Biochemist: The target is the mRNA interferase RelE/StbE from Pseudomonadota: MAWRIEIGEKAKKDLAALDKTVAKRITAFLRERVAQLDDPRSIGEALKGSKLGAFWRYRVGDYRIVASIEDGALRILVVRIGNRREVYRKWSDDN

The starting binder is a nanobody, numbered sequentially along its chain: QVQLVESGGGLVQPGGSLRLSCAASGSIDSIAIMGWYRQAPGEQRESVASMFINGRKKYADSVKGRFTISRDNAKNTVALQMNSLKPEDTAVYYCHAAEVTLDEAINYWGQGTQVTVSS

Predicted starting complex, target first:
């Protein structure tokens, strides 16, 4: 059974800001590991504070992926991607 | 921080319509869901309609076909069109938004607007 991965607009920007090698690791993880699981919640963890378990978080090295899992549609909407040290990314020179 | 301001509640006869509106302001770039919850006296607060940032909508079974959620991203507003209203829809309606970071979801609530459906 394969889940359909959709990358939200914010997550597309997050992904585009990453090094290409890191971005390929993250997309490979989503397509080859998460999308192939019978239960995408069998790895990762529920995002703290999410209502009704709406958001899930995965780890790939130092990077985190936050997604919404739509069981009825067999879809996983990726909403955020980033490094644990994202404080440095928020110090972007473009203000 | 995100502030939510609702409007549009009121008293209406069965079969009537109301349109609720909610404007979000503040640090809204990380909001991943906006939507509406409601709470009737003696009941738990329940989800009514939600809209994800990608435009996908979700409705409670009890309102499907009668209520429509819409969003104007340019104005950072979400609206709930409520048609064919029933006495069972009487409740305080709360605007809800969830901000999603890499560490947590942060929930914001409006103060609520009363909807009363009575003959």
């Amino acid at each position: 059974m394969a889940w359909r991965i959709e990358i939200g607009e914010k997550a597309k920007k997050d992904l585009a800001a990453l090094d290409k090698t890191v971005a390929k690791r993250i997309t490979a993880f989503l397509r080859e590991r998460v999308a192939q699981l019978d239960d995408p919640r069998s790895i990762g963890e529920a995002l703290k504070g999410s209502k009704l378990g709406a958001f899930w978080r995965y780890r790939v090295g130092d990077y985190r992926i936050v997604a919404s899992i739509e069981d009825g549609a067999l879809r996983i909407l990726v909403v955020r991607i980033g490094n644990r040290r994202e404080v440095y990314r928020k110090w972007s020179d473009d203000n | 921080q995100v502030q939510l301001v609702e409007s549009g509640g009121g008293l209406v006869q069965p079969g009537g319509s109301l349109r609720l509106s909610c404007a979000a302001s503040g640090s809204i770039d990380s909001i991943a869901i906006m939507g509406w919850y409601r709470q009737a006296p003696g009941e738990q607060r329940e989800s009514v309609a939600s809209m994800f940032i990608n435009g996908r909508k979700k409705y409670a079974d009890s309102v499907k076909g009668r209520f429509t959620i819409s969003r104007d991203n340019a104005k950072n507003t979400v609206a709930l069109q409520m048609n064919s209203l029933k006495p069972e829809d009487t409740a305080v309606y709360y605007c809800h938004a969830a901000e999603v970071t890499l560490d947590e979801a942060i929930n914001y609530w409006g103060q609520g607007t009363q909807v009363t459906v009575s003959s």

Structural biologist: Every structure and outcome here comes from computation, not from an assay.

Biochemist: Does the binder variant with H96D and L102H retain, exceed or fall short of the starting design's binding?

Structural biologist: It is predicted to fall short. In CDR3, H96 has no consistent target contact, while L102 lies against the target's R64, R80, I81 and G82 and hydrogen-bonds through its backbone to the target's R57. The variant cannot be placed reliably, so its new contacts are unknown.

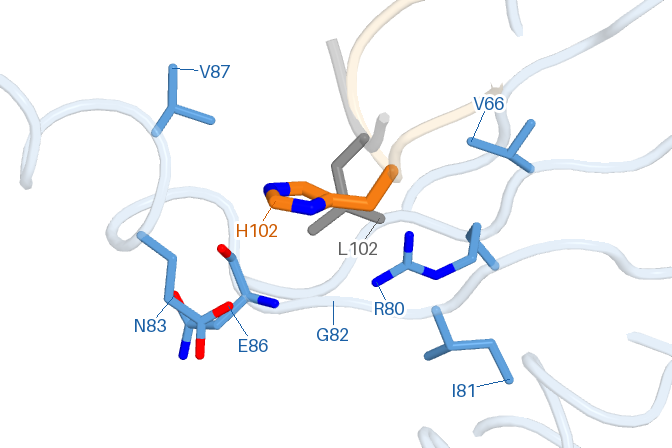
L102H near the target's R80, I81 and G82, with the old side chain gray, the new one orange and target residues blue. These views use one predicted model apiece and draw its polar contacts as dashes; a bond that most other predictions lack is treated as absent in the text.

Biochemist: Is it a worse binder after L102N and N107Y?

Structural biologist: Yes, it is predicted to bind worse. Asparagine makes position 102 polar, and tyrosine enlarges CDR3's N107, which hydrogen-bonds to the backbone of the target's G49 and rests on its K51. With no dependable model of the complex, either could be responsible.

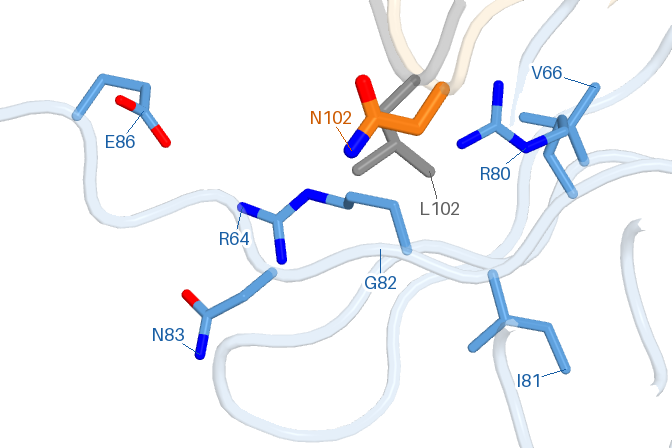
L102N beside the target's R64, R80 and G82.

Biochemist: What is your best estimate for R56K with A105V: do they strengthen, weaken or preserve binding?

Structural biologist: They preserve it, by this prediction. In CDR2, lysine gives up R56's salt bridges to the target's E6 and E70. In CDR3, valine keeps A105's backbone hydrogen bond with the target's K48 and adds packing on its G49. The binder's S30 gains a hydrogen bond while N107 loses its contacts, so the changes may offset each other. The starting design remains the current lead.

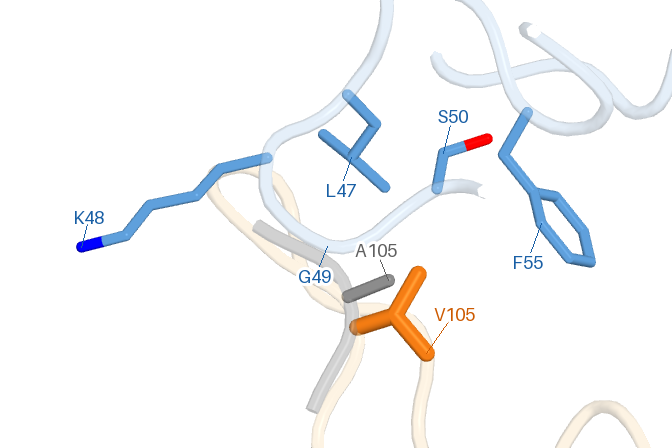
A105V next to the target's K48, G49 and S50.

Biochemist: After L102K and D103Q, how well does it bind?

Structural biologist: Less well than before, the model suggests. Glutamine removes the charge behind D103's salt bridge to the target's R57, and lysine brings a positive charge near several target arginines. Both seem unfavorable, though the variant's placement is too uncertain to check.

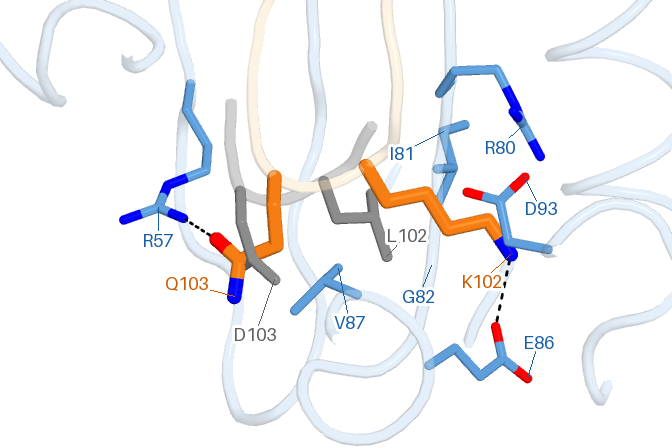
L102K and D103Q near the target's R57, R80 and V87.

Biochemist: Say we engineer in L102E and N107W. Gain, loss or no real change?

Structural biologist: A predicted loss. Glutamate might seem to suit those arginines, but leucine probably packs on their nonpolar stems, and tryptophan is far bulkier than N107. Again, no trustworthy binding arrangement emerges.

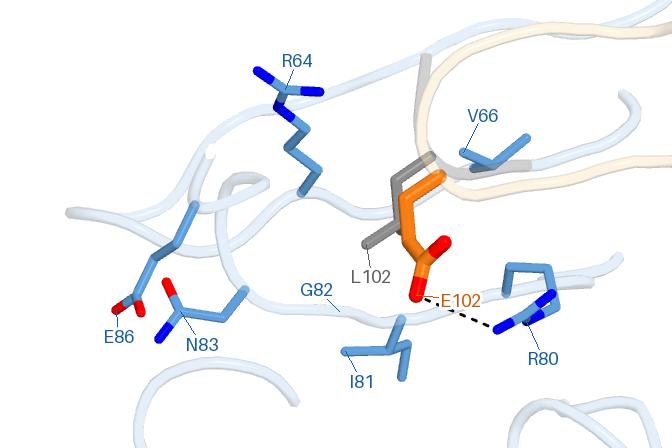
L102E among the target's R64, R80 and G82.

Biochemist: Does the I33L, L102I variant retain, exceed or fall short of the current lead's binding?

Structural biologist: It exceeds it by a wide predicted margin and becomes the current lead. In CDR1, L33 packs on the target's F55 as isoleucine does. I102 keeps the backbone hydrogen bond and most of leucine's packing, trading the target's R80 for N83. Both residues stay hydrophobic, so better shape fit is plausible, but such small contact changes hardly explain the size of the gain.

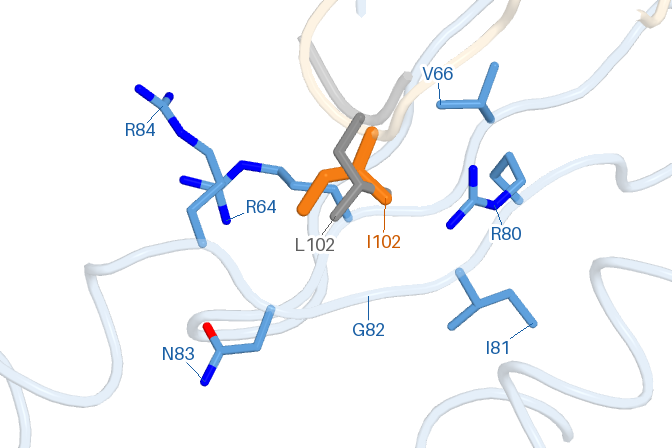
L102I against the target's R64, I81, G82 and N83.

Biochemist: Is it a worse binder after L33P and E104M?

Structural biologist: Yes, far worse in the prediction. P33 still meets the target's F55, and M104 meets its K48, though without glutamate's complementary charge. Elsewhere, the binder's A32 leaves F55 and V100 loses a backbone hydrogen bond to the target's R80. Proline may be distorting CDR1.

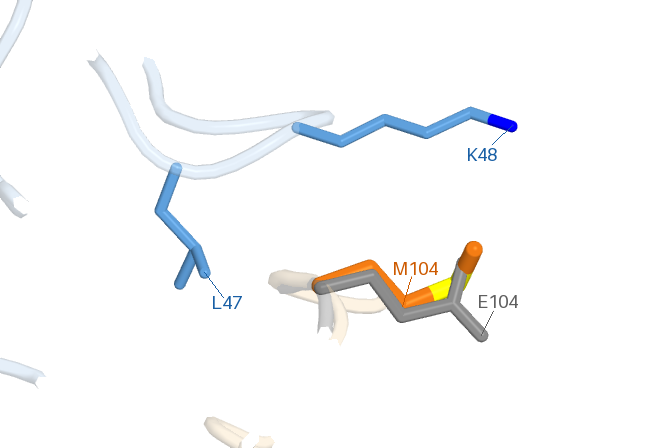
E104M beside the target's L47 and K48.

Biochemist: Would you estimate that S30G with D103E strengthens, weakens or preserves binding?

Structural biologist: It strengthens it, as computed, and this is now the current lead. The longer E103 keeps the salt bridge to the target's R57. G30 gives up serine's hydrogen bond to the target's R80, but the neighboring D29 gains a salt bridge with the target's K10. Glycine may let CDR1 adjust, although neither mutation is tested alone.

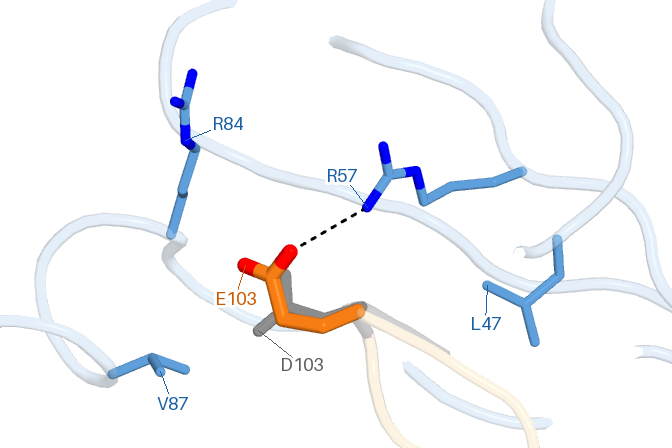
D103E near the target's R57 and V87.

Biochemist: With K57T and V100P, how well does it bind?

Structural biologist: About as well as before, in the model, so the current lead stays. The binder's position 57, in CDR2, makes no lasting contact either way. In CDR3, P100 keeps valine's packing on the target's F55 and V79 but loses V66 and the backbone hydrogen bond to R80, apparently at little net cost.

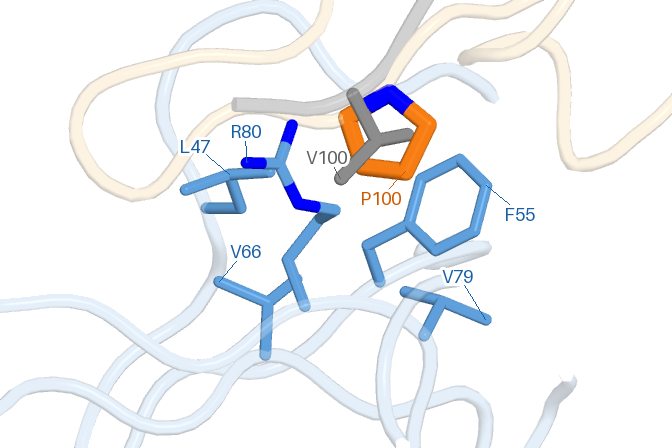
V100P facing the target's F55, V66 and V79.

Biochemist: Say we pair V100P with K58I instead. Gain, loss or no real change?

Structural biologist: A predicted gain, and both mutations join the current lead. P100 makes the same trade, and the binder's A98 now packs on the target's F55 while L33 slips off it. The comparison with the previous variant points to positions 57 and 58, but neither lysine nor isoleucine at 58 steadily touches the target, so the contacts leave this unexplained.

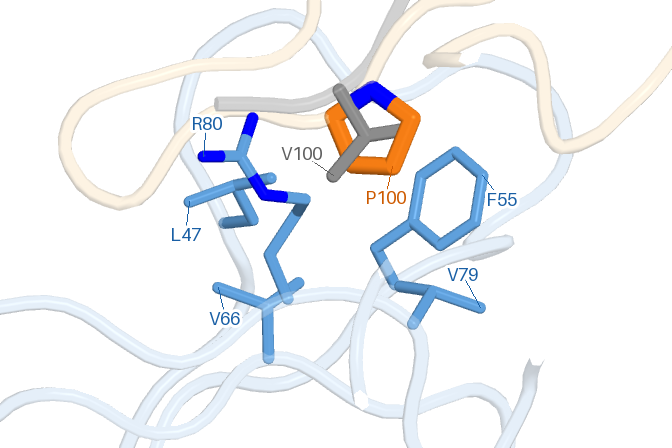
V100P with the target's F55, V79 and R80.

Biochemist: Does the P100L, N107Y variant retain, exceed or fall short of the current lead's binding?

Structural biologist: It falls far short, as modelled. L100 adds the target's V66 to proline's contacts, and Y107 shifts the hydrogen bond from the backbone of the target's G49 to that of K51. However, the binder's I53, R56 and I102 all lose contacts, suggesting that the larger side chains unseat other parts of the interface.

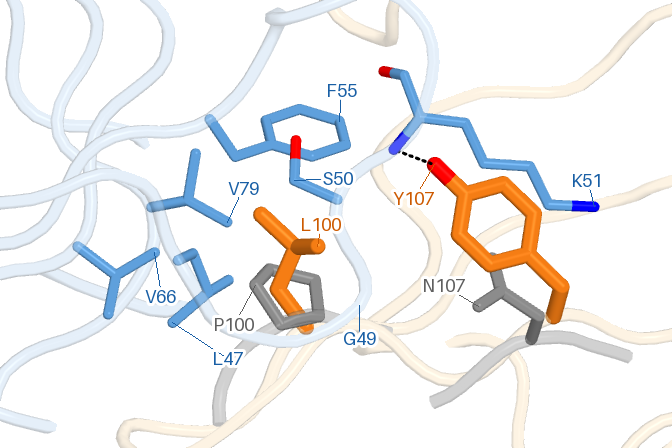
P100L and N107Y near the target's K51, F55, V66 and V79.

Biochemist: Is it a worse binder after I102D and A105L?

Structural biologist: Yes, it is expected to bind far worse. D102 keeps isoleucine's contacts but puts a charge in a packing site, with no salt bridge in return. L105 retains the backbone bond to the target's K48 and spreads onto its L47, G49, S50 and F55. Meanwhile the binder's A98 leaves F55 and N107 loses its hydrogen bond, so crowding may contribute too.

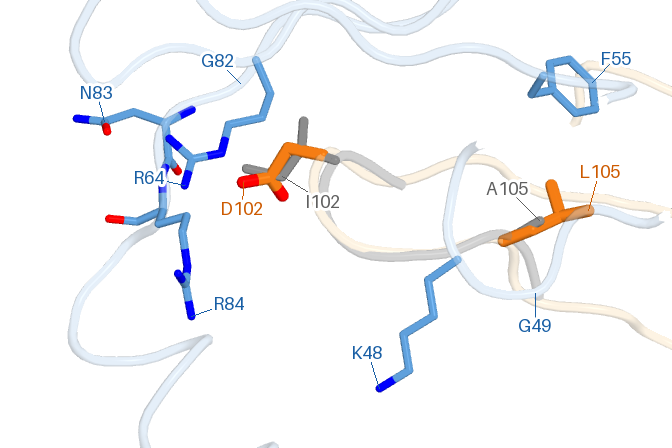
I102D and A105L near the target's K48, F55, R64 and G82.

Biochemist: What is your estimate for R56F with A98G: strengthened, weakened or preserved binding?

Structural biologist: Weakened, by this prediction. In the current lead, R56 hydrogen-bonds to the backbone of the target's I69. Phenylalanine loses that bond and lies along the target's E70, G72 and A73, while the binder's N54 switches its hydrogen bond from E6 to E70. G98, lacking alanine's methyl, only grazes the target's F55. Either loss could matter.

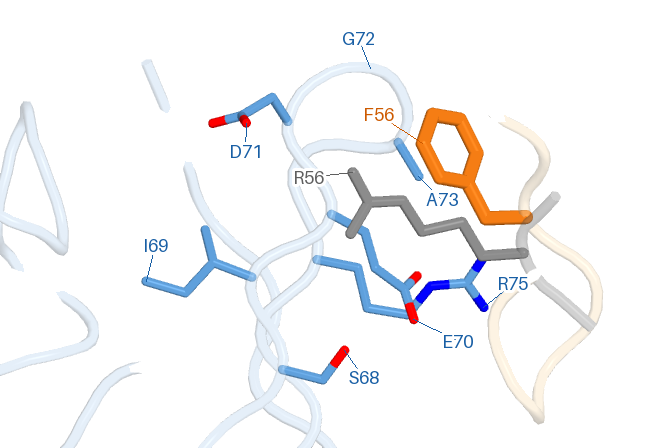
R56F alongside the target's I69, E70, G72 and A73.

Biochemist: After S50F and P100W, how well does it bind?

Structural biologist: Much less well, the model predicts. The binder's S50, in CDR2, only brushes the target's L52, and P100 sits against the target's F55 and V79. Two large aromatic groups may not fit there, but the complex is too uncertain to show it.

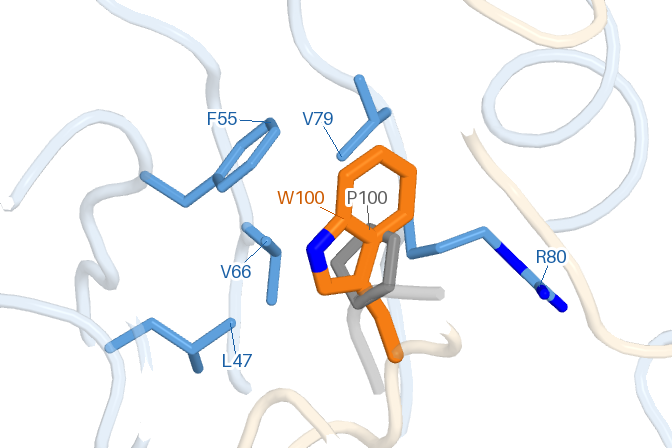
P100W near the target's F55, V66 and V79.

Biochemist: Say we introduce L33Y and N107K. Gain, loss or no real change?

Structural biologist: A large predicted loss. Y33 loses even leucine's faint contact with the target's A54 and F55. K107 keeps the hydrogen bond to the target's G49 but leaves its K51, possibly through charge repulsion. The binder's A32, F52 and I53 also lose packing, which hints at a wider shift.

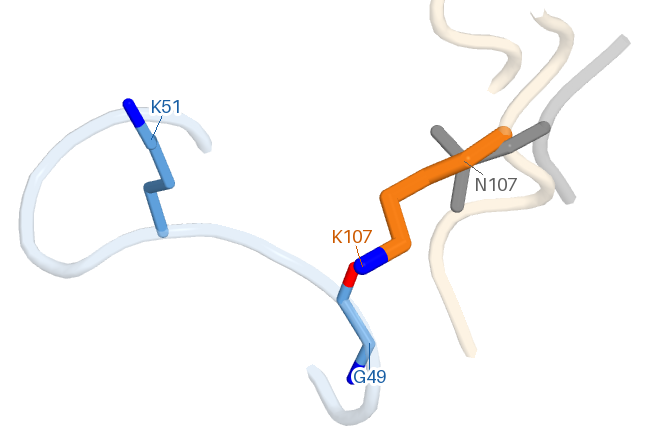
N107K beside the target's G49 and K51.

Biochemist: Does the T101M, I102V variant retain, exceed or fall short of the current lead's binding?

Structural biologist: It is predicted to retain it, and the current lead is unchanged. In CDR3, M101, like threonine, only skims the target. V102 keeps the backbone bond to the target's R57 and the packing on R64 and G82, and adds E86. A smaller branched hydrophobic residue seems adequate here.

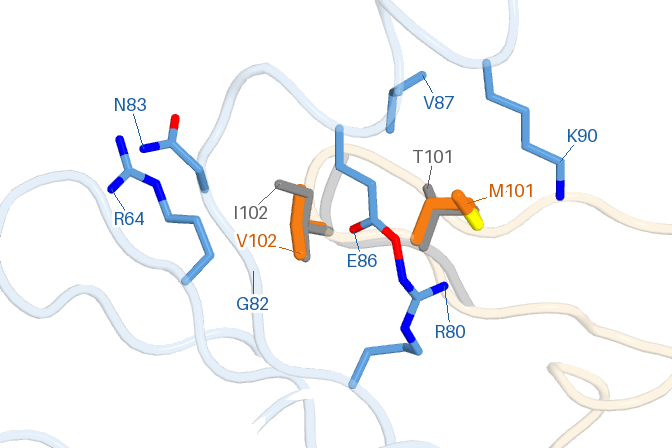
I102V and T101M near the target's R64, R80, G82 and E86.

Biochemist: Is it a worse binder after H96Q and P100L?

Structural biologist: Yes, the computed binding is far worse. Q96, like histidine, hardly reaches the target's K51. L100 keeps the packing on the target's F55 and V79 and restores the backbone bond to R80, yet the binder's A32, I53 and N54 lose contacts. Both variants with L100 fare badly and pull I53 off the target's L77, which casts suspicion on leucine's bulk.

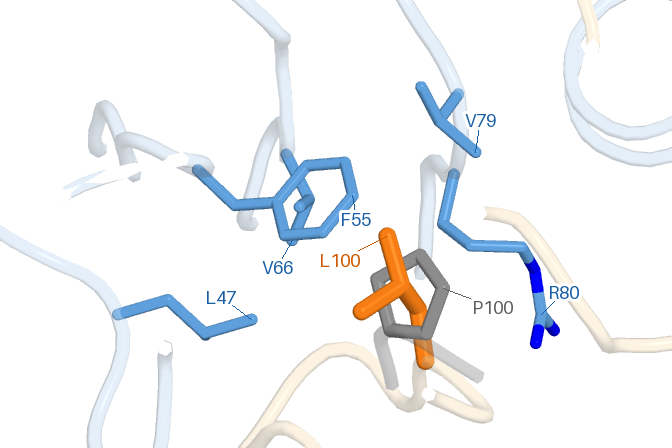
P100L against the target's F55, V79 and R80.

Biochemist: Which design is best overall?

Structural biologist: The one carrying S30G, I33L, K58I, V100P, L102I and D103E. It has a confidently modelled interface and is predicted to bind far better than the starting design.

Its sequence is: QVQLVESGGGLVQPGGSLRLSCAASGSIDGIALMGWYRQAPGEQRESVASMFINGRKIYADSVKGRFTISRDNAKNTVALQMNSLKPEDTAVYYCHAAEPTIEEAINYWGQGTQVTVSS

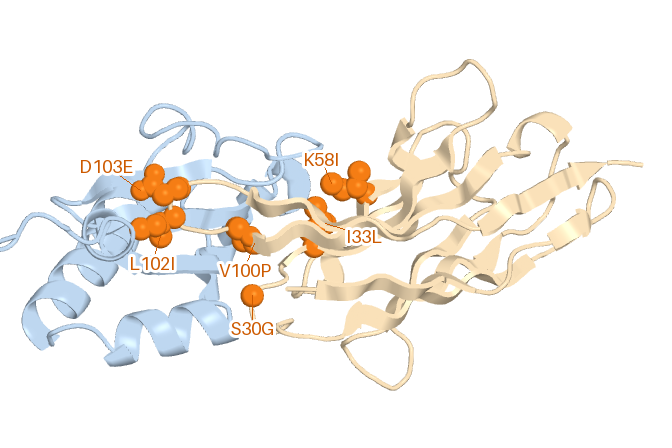
The final complex, with the target pale blue, the binder pale orange and side chains that differ from the start as orange spheres.

Biochemist: So what does this target want from a binder?

Structural biologist: The predictions favor compact hydrophobic residues on the target's F55 and V79, supplied by the binder's A32, A98 and proline or valine at 100. They also favor isoleucine or valine at 102, against the target's R64 and G82. Acidic binder residues meet the basic surroundings: D29 pairs with the target's K10, E103 with R57, and E104 lies on K48.

The binder's small A105 and polar N107 hold the target's backbone at K48 and G49. In CDR2, F52 and I53 supply packing, while N54 and R56 hydrogen-bond to the target's E6 and I69.

The predictions disfavor polar or charged residues at 102, leucine or tryptophan at 100, aromatics or lysine at 107, and proline or tyrosine at 33. Because the mutations come in pairs, these are tendencies, and the best supported are to keep 102 hydrophobic and 100 compact.